# Side-chain swaps in a minibinder against a bacterial GAF domain-containing protein

The target is a bacterial GAF domain-containing protein.

Target sequence: MGYSKEDIPDHFMRRWQDYADLMAKAANVPAALVMRVWPEQIEVLVASVSDGNPYDAQEMSDLGTGLYCETVMSTRQMLSVPDALSSPAWAHNPDVALGMVCYLGLPLVWPDDSIFGTVCILDTHAGGFSAAAHTLLQQLKNTIEADFRAIGAPDGDDGHPELASRFEASARAMAGGR

Starting binder: MRKRKLSRREERRVFREAARAALAEWKRRKGPPPLPSGLPPEDRREYKRLKREYFRALKAAAQ

The two are predicted to dock like this:
Amino acid sequence: MGYSKEDIPDHFMRRWQDYADLMAKAANVPAALVMRVWPEQIEVLVASVSDGNPYDAQEMSDLGTGLYCETVMSTRQMLSVPDALSSPAWAHNPDVALGMVCYLGLPLVWPDDSIFGTVCILDTHAGGFSAAAHTLLQQLKNTIEADFRAIGAPDGDDGHPELASRFEASARAMAGGR
Amino acid sequence: MRKRKLSRREERRVFREAARAALAEWKRRKGPPPLPSGLPPEDRREYKRLKREYFRALKAAAQ
Repeated sequence: MGYSKEDIPDHFMRRWQDYADLMAKAANVPAALVMRVWPEQIEVLVASVSDGNPYDAQEMSDLGTGLYCETVMSTRQMLSVPDALSSPAWAHNPDVALGMVCYLGLPLVWPDDSIFGTVCILDTHAGGFSAAAHTLLQQLKNTIEADFRAIGAPDGDDGHPELASRFEASARAMAGGR
Repeated sequence: MRKRKLSRREERRVFREAARAALAEWKRRKGPPPLPSGLPPEDRREYKRLKREYFRALKAAAQ
């Protein structure tokens, strides 16, 4: 089975944009991002269209600067930073310079077990994210990783519709109280 | 000169290459930046101009 992290079909790009927008709305945050890693850089592949999002899609940045996503990728585990300003380890990382003091991120793993990047939410308000937001971000990760399996597959595989529907329903229910 | 229209995928690839080239050139001129979105307004404008220059050149070469 062949997969291409470098060549994402347009309909998945549009789908992931919709997911990021909905995630940001559901969690009521300025930024929901899908990041893709390259050998020496990190790319904002998808940035939610939401008020207050300082990140621009298609921007490239160097690795090795202490970004939240670098820790997520190296540990392959969820990272939750409720208040970066209360920790010397995080207070000077570049995301904090954009005001993003609150972070929740998960690794995105390609079917060959290599790191694709991360999916995350960020906020300017400290205090962490609700249990519902944690669950929703996990659902988003699962849905995107199912899409990875479809990208390199023979025709007729378009991800995991049930996972996608569950994410969307959960996100809309969460956003509906706003 | 006759030029073919790039697909959306090809344009994304060209823009990505332009962004990488712009970042490398910025580092050469100004040193390693913070995140591009975090640059002061004048520097951010200059960085965006640099990306557009590289994008135009690389797009022309790909057509």

All structures here are computed, and every outcome comes from comparing predictions rather than from measurement.

## 1. R9E and R16I

Both swaps are in the binder's first helix. R9 forms a salt bridge with target D7, while R16 rests against target W38 and E43, close to the like charge of target R36.

The pair is predicted to be very harmful, leaving no reliable placement for the binder. Glutamate may repel the target's D7, and isoleucine may fit poorly where a long arginine lay, but this variant cannot separate the two. The starting design stays.

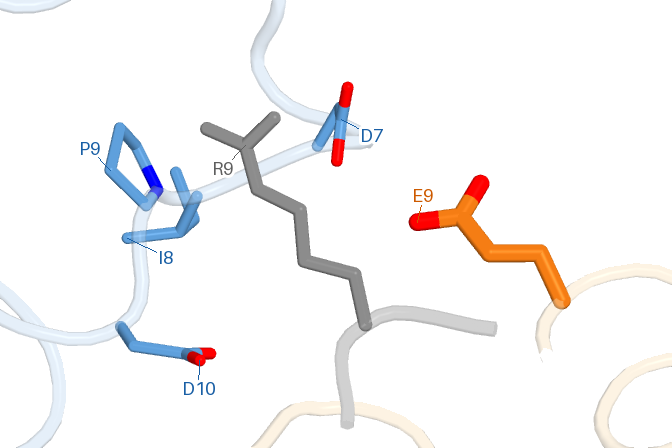
R9E, laid onto the earlier design's pose near target D7, I8, P9 and D10, with the old side chain gray, the new one orange and target residues blue. These views use one predicted model apiece and draw its polar contacts as dashes; a bond that most other predictions lack is treated as absent in the text.

## 2. R9V

Binder R9 now changes alone, trading its salt bridge with target D7 for a small hydrophobic side chain.

This swap is predicted to be very helpful, and the variant becomes the best design so far. V9 still touches D7. Binder R8 is no longer close to the positive target R14, and binder R12 gains contact with target M13 while losing a hydrogen bond to the target's I8 backbone. Thinning out a crowded run of arginines may let the helix settle better.

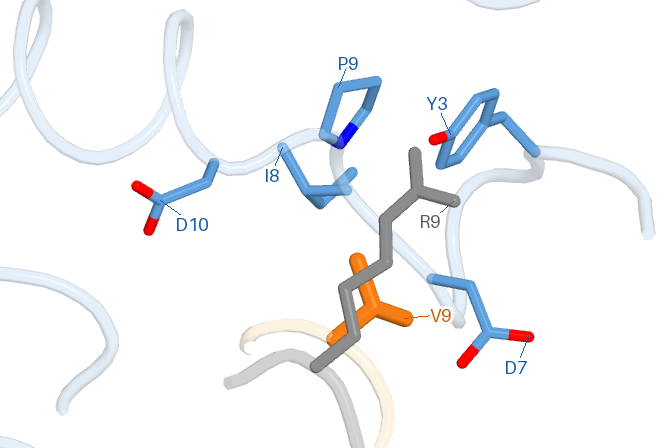
R9V with target Y3, D7, I8, P9 and D10.

## 3. K27R and S37E

K27, in the binder's first helix, makes a salt bridge with target D62. S37, in the binder's loop, hydrogen-bonds to target E59 and the backbone of target P54, and lies against target L98.

Together the swaps are predicted to be strongly harmful, and neither is kept. No dependable complex emerges. A glutamate beside the target's E59 could be repelled, though either swap might be responsible.

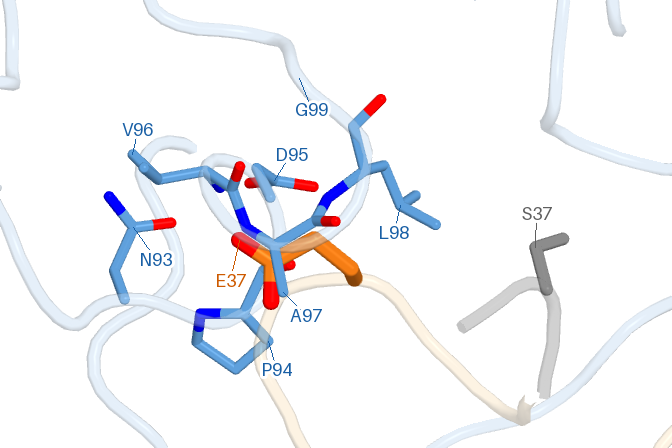
S37E overlaid on the earlier design's pose, with target residues N93 through G99.

## 4. K51Y

In the best design so far, K51 on the binder's second helix only grazes target E59.

Tyrosine here is predicted to be very harmful, and the binder's position becomes uncertain, so K51 stays. Even with little direct contact, a positive charge may be useful near this acidic residue, and a bulky neutral ring cannot supply one.

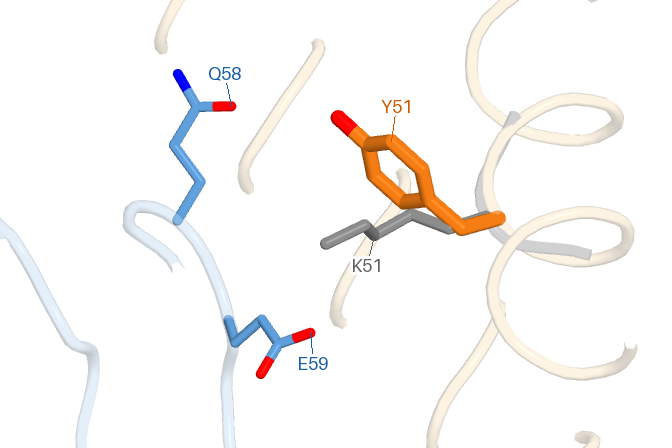
K51Y superimposed on the earlier design's pose, beside target Q58 and E59.

## 5. P36R

The binder's loop residue P36 makes only glancing contact with target E59, M60 and S61.

The swap is predicted to be severely harmful and is dropped. There is no trustworthy pose from which to read new contacts. Since proline restricts the backbone, its job may be to shape the loop so that its neighbors L35 and S37 meet the target.

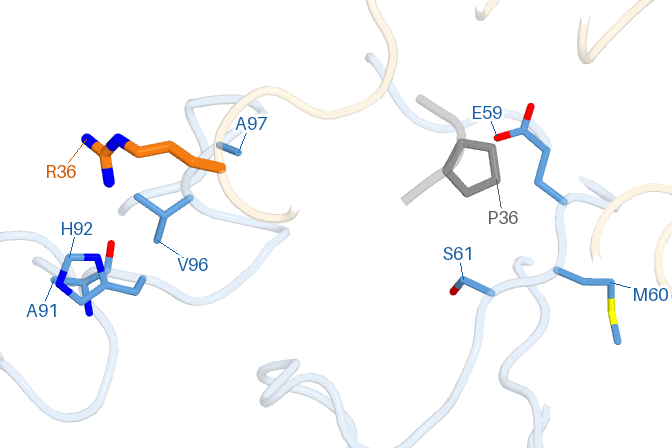
P36R on the earlier design's pose, with target residues including E59, M60, S61 and H92.

## 6. A19Y

A19, partway along the binder's first helix, sits against target M60.

Enlarging it to tyrosine is predicted to be very harmful, with no convincing docked arrangement, and alanine is retained. A methyl group lets a helix approach closely, so there is probably too little room over the methionine for an aromatic ring.

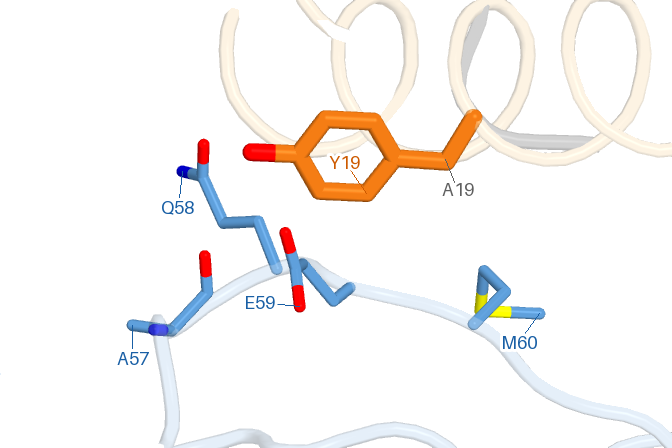
A19Y placed on the earlier design's pose, facing target A57, Q58, E59 and M60.

## 7. S37Y

This variant changes only binder S37, the loop serine that hydrogen-bonds to target P54 and E59 and touches target L98.

Tyrosine is predicted to be highly harmful and is not kept. The binder has no well-defined placement. Although the hydroxyl survives, it sits much farther from the backbone, on a ring that probably cannot fit where serine does.

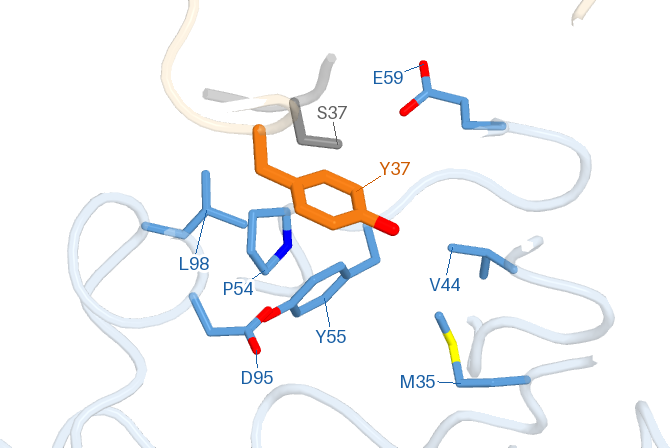
S37Y laid over the earlier design's pose, among target residues including P54, Y55, E59 and L98.

## 8. S37G

Here the same binder serine becomes glycine, removing the side chain that faces target P54, E59 and L98.

This too is predicted to be very harmful, again without a reliable pose, so S37 remains. Crowding cannot explain glycine's result. With both larger and smaller residues faring badly, the position seems to need a compact polar side chain, and glycine may also loosen the loop.

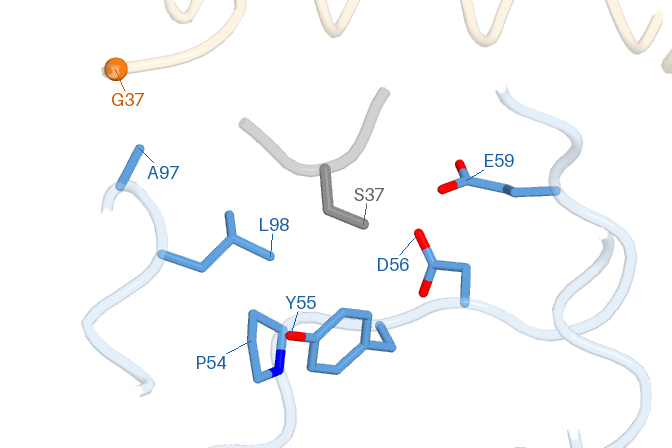
S37G in the earlier design's pose, near target P54, Y55, E59 and L98.

## 9. K27R

Binder K27, the salt-bridge partner of target D62, now becomes arginine with no accompanying swap.

Despite preserving the charge, K27R is predicted to be very harmful, and lysine stays. The complex is too uncertain for contacts to explain why, though arginine's broad, flat tip may not suit the local geometry. This swap alone could account for variant 3, which therefore says little about S37E.

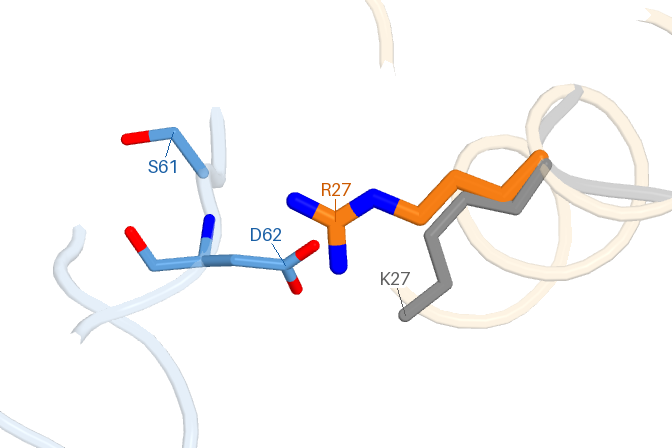
K27R mapped onto the earlier design's pose, next to target S61 and D62.

## 10. K51R

The same lysine-to-arginine swap is made at binder position 51, where the lysine just brushes target E59.

Here it is predicted to be helpful, and K51R joins V9 in the best design so far. R51 forms a salt bridge with E59. Elsewhere, binder R8 gains a salt bridge with target D10, and binder R12 recovers its hydrogen bond to the target's I8 backbone. A positive charge with longer reach is the likely benefit, consistent with the poor result for tyrosine.

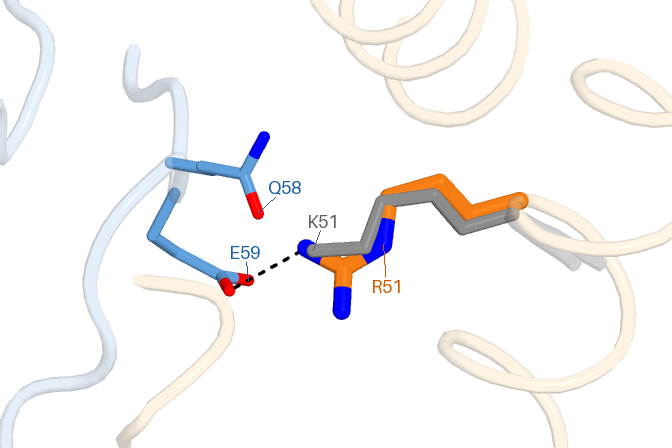
K51R beside target Q58 and E59.

## 11. R8H and G38A

R8, in the binder's first helix, pairs with target D10 but also lies near the positive target R14. G38, in the binder's loop, has only faint contact with target L98.

The combination is predicted to be helpful, and both swaps are carried forward. H8 touches and hydrogen-bonds to D10 without the close like-charge pairing, while A38 rests on L98. Less repulsion, better hydrophobic contact or a steadier loop could each contribute, so neither swap can take the credit alone.

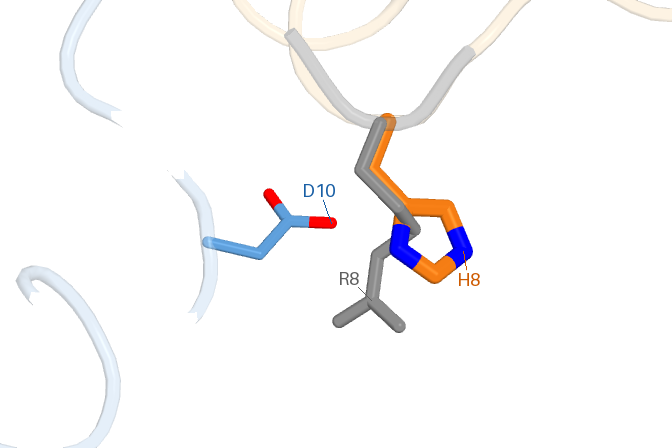
R8H with target D10.

## 12. R12Y

From the binder's first helix, R12 hydrogen-bonds to the backbone of target I8 and forms a salt bridge with target D10.

Replacing it is predicted to be very harmful, so arginine stays. Y12 finds other partners, hydrogen-bonding to target E43 and lying against target L45 and Q58, while binder R20 loses its packing against target Q41. The new contacts apparently cannot replace arginine's hold on I8 and D10.

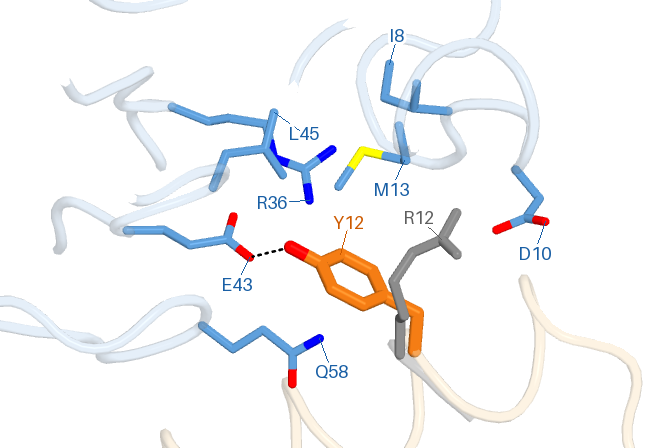
R12Y among target residues including I8, D10, E43, L45 and Q58.

## 13. Y47H

Y47, on the binder's second helix, scarcely reaches target M60.

Histidine is predicted to be strongly harmful and is discarded. H47 has no consistent contact with the target. Binder P36 now leans on target E59, and binder R20 no longer packs against target Q41. These small shifts do not explain so large an effect, but tyrosine may help brace the binder's own fold.

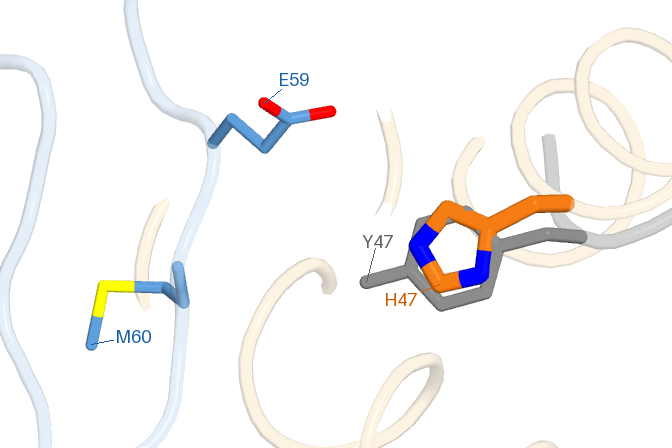
Y47H near target E59 and M60.

## 14. A38I

The binder's loop alanine A38, which rests on target L98, becomes a larger, branched residue.

The swap is predicted to be harmful, and A38 is retained. I38 reaches target P94 and A97 as well as L98, but binder L35 loses its own contact with L98. The extra bulk seems to win new contacts at the expense of a well-placed neighbor.

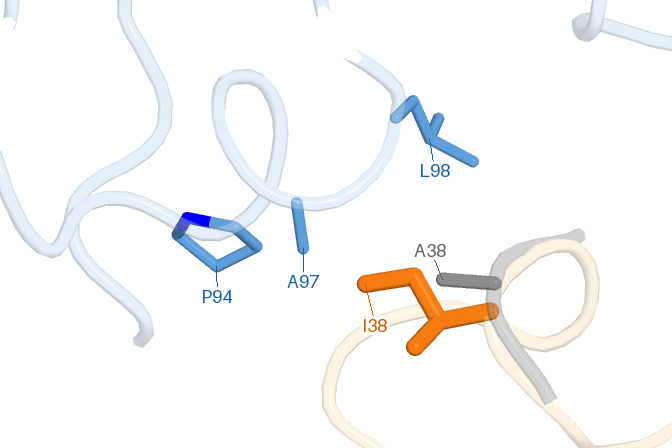
A38I with target P94, A97 and L98.

## 15. R16N

In the best design so far, R16 on the binder's first helix lies across target W38 and M60, still near the like charge of target R36.

Asparagine is predicted to be harmful, so R16 stays. N16 keeps both packing partners and adds hydrogen bonds to target R36 and E43, while binder R20 loses its hydrogen bond to target Q41. The local contacts look favorable and do not explain the result. The loss at R20, or asparagine's weaker helix preference, may outweigh them.

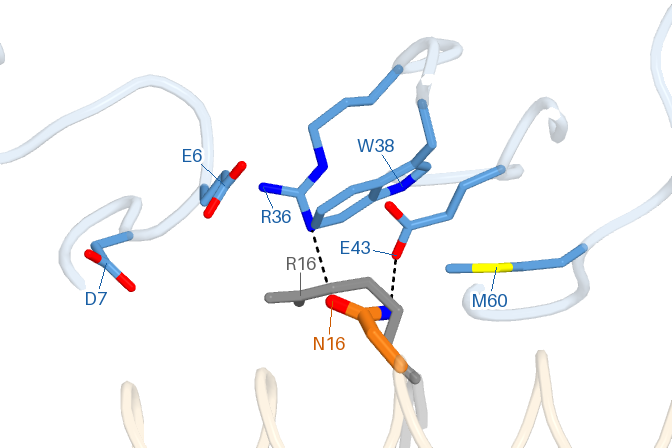
R16N with target residues including R36, W38, E43 and M60.

## 16. P34L

P34, in the binder's loop, lightly touches target P94.

Leucine is predicted to be harmless but offers no clear gain, and it is not adopted. The L34 backbone hydrogen-bonds to target D62, and binder P33 meets target D62 and T65. Binder L23 shifts from target S61 to M60, while binder L35 and A38 both lose target L98. The loop appears to exchange one set of contacts for another of similar value.

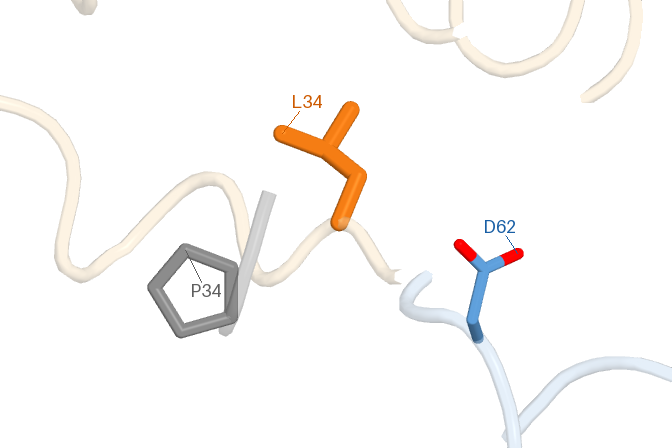
P34L beside target D62, with the old binder laid onto the new pose.

## 17. A60E

Binder A60 sits near the end of the second helix and has no persistent contact with the target.

The predicted effect is neutral, and the best design so far is unchanged. E60 does not engage the target either, which is probably why the added charge matters little.

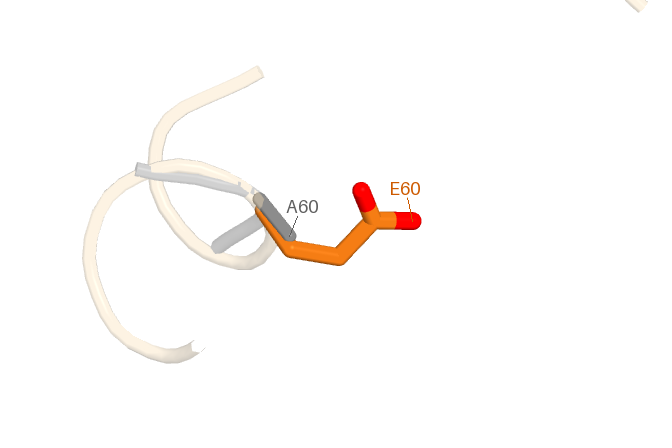
A60E, with no target residue close enough to be drawn.

## 18. R20L

R20, in the binder's first helix, hydrogen-bonds to target Q41 and lies against both Q41 and target M60.

This swap is predicted to be harmless, with no real advantage, so R20 is kept. L20 preserves both packing contacts without the hydrogen bond. That suggests the hydrocarbon part of arginine does much of the work here, or that leucine's packing makes up for the lost bond.

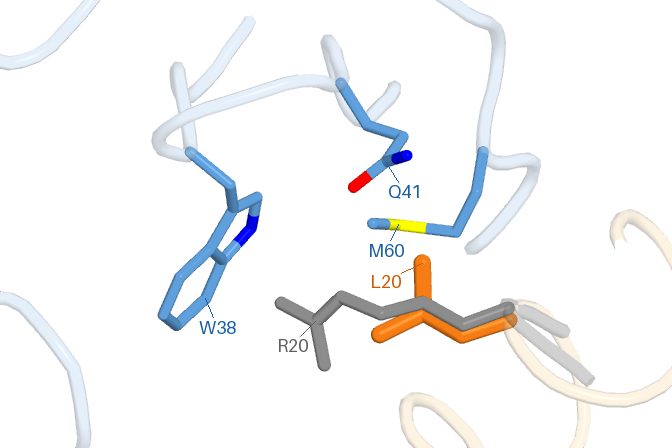
R20L with target W38, Q41 and M60.

## The best design and what this target wants

The best design overall is variant 11, which carries R8H, R9V, G38A and K51R and is predicted to be far better than the start.

Final binder: MRKRKLSHVEERRVFREAARAALAEWKRRKGPPPLPSALPPEDRREYKRLRREYFRALKAAAQ

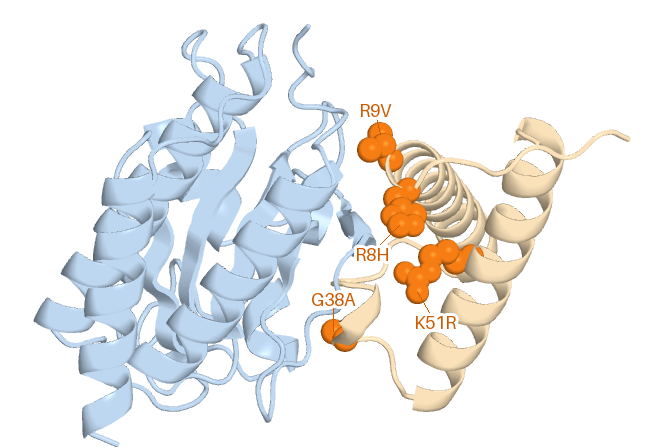
The whole final complex, with the target pale blue, the binder pale orange and the side chains that differ from the start as orange spheres.

The predictions favor well-placed positive charges facing the target's acidic residues: binder R12 at target D10, K27 at D62 and R51 at E59. The exact side chain matters, with lysine preferred at 27 and arginine at 51. In the confidently modelled final complex, binder R13 also pairs with target D7, and binder R44 and K48 with target D56, though no variant tests these. More positive charge is not always better, since the favored binder has valine at 9 and histidine at 8, the latter tested only alongside G38A.

Around target W38, Q41 and M60, the predictions favor a small residue at binder position 19, arginine over asparagine at 16, and either arginine or leucine at 20. Binder F15 and L23 add untested packing against target Q58 and S61. The binder's loop covers target L98 with L35, S37 and A38, and does best with proline at 36 and serine at 37, even though the serine's earlier hydrogen bonds are absent from the final model.

In the binder, the predictions argue against bulk at 19, 37 and 38, glycine at 37, and tyrosine in place of the charges at 12 and 51. They also caution against treating light contact as freedom to swap: position 34 tolerates leucine, but P36 and Y47 are best left in place.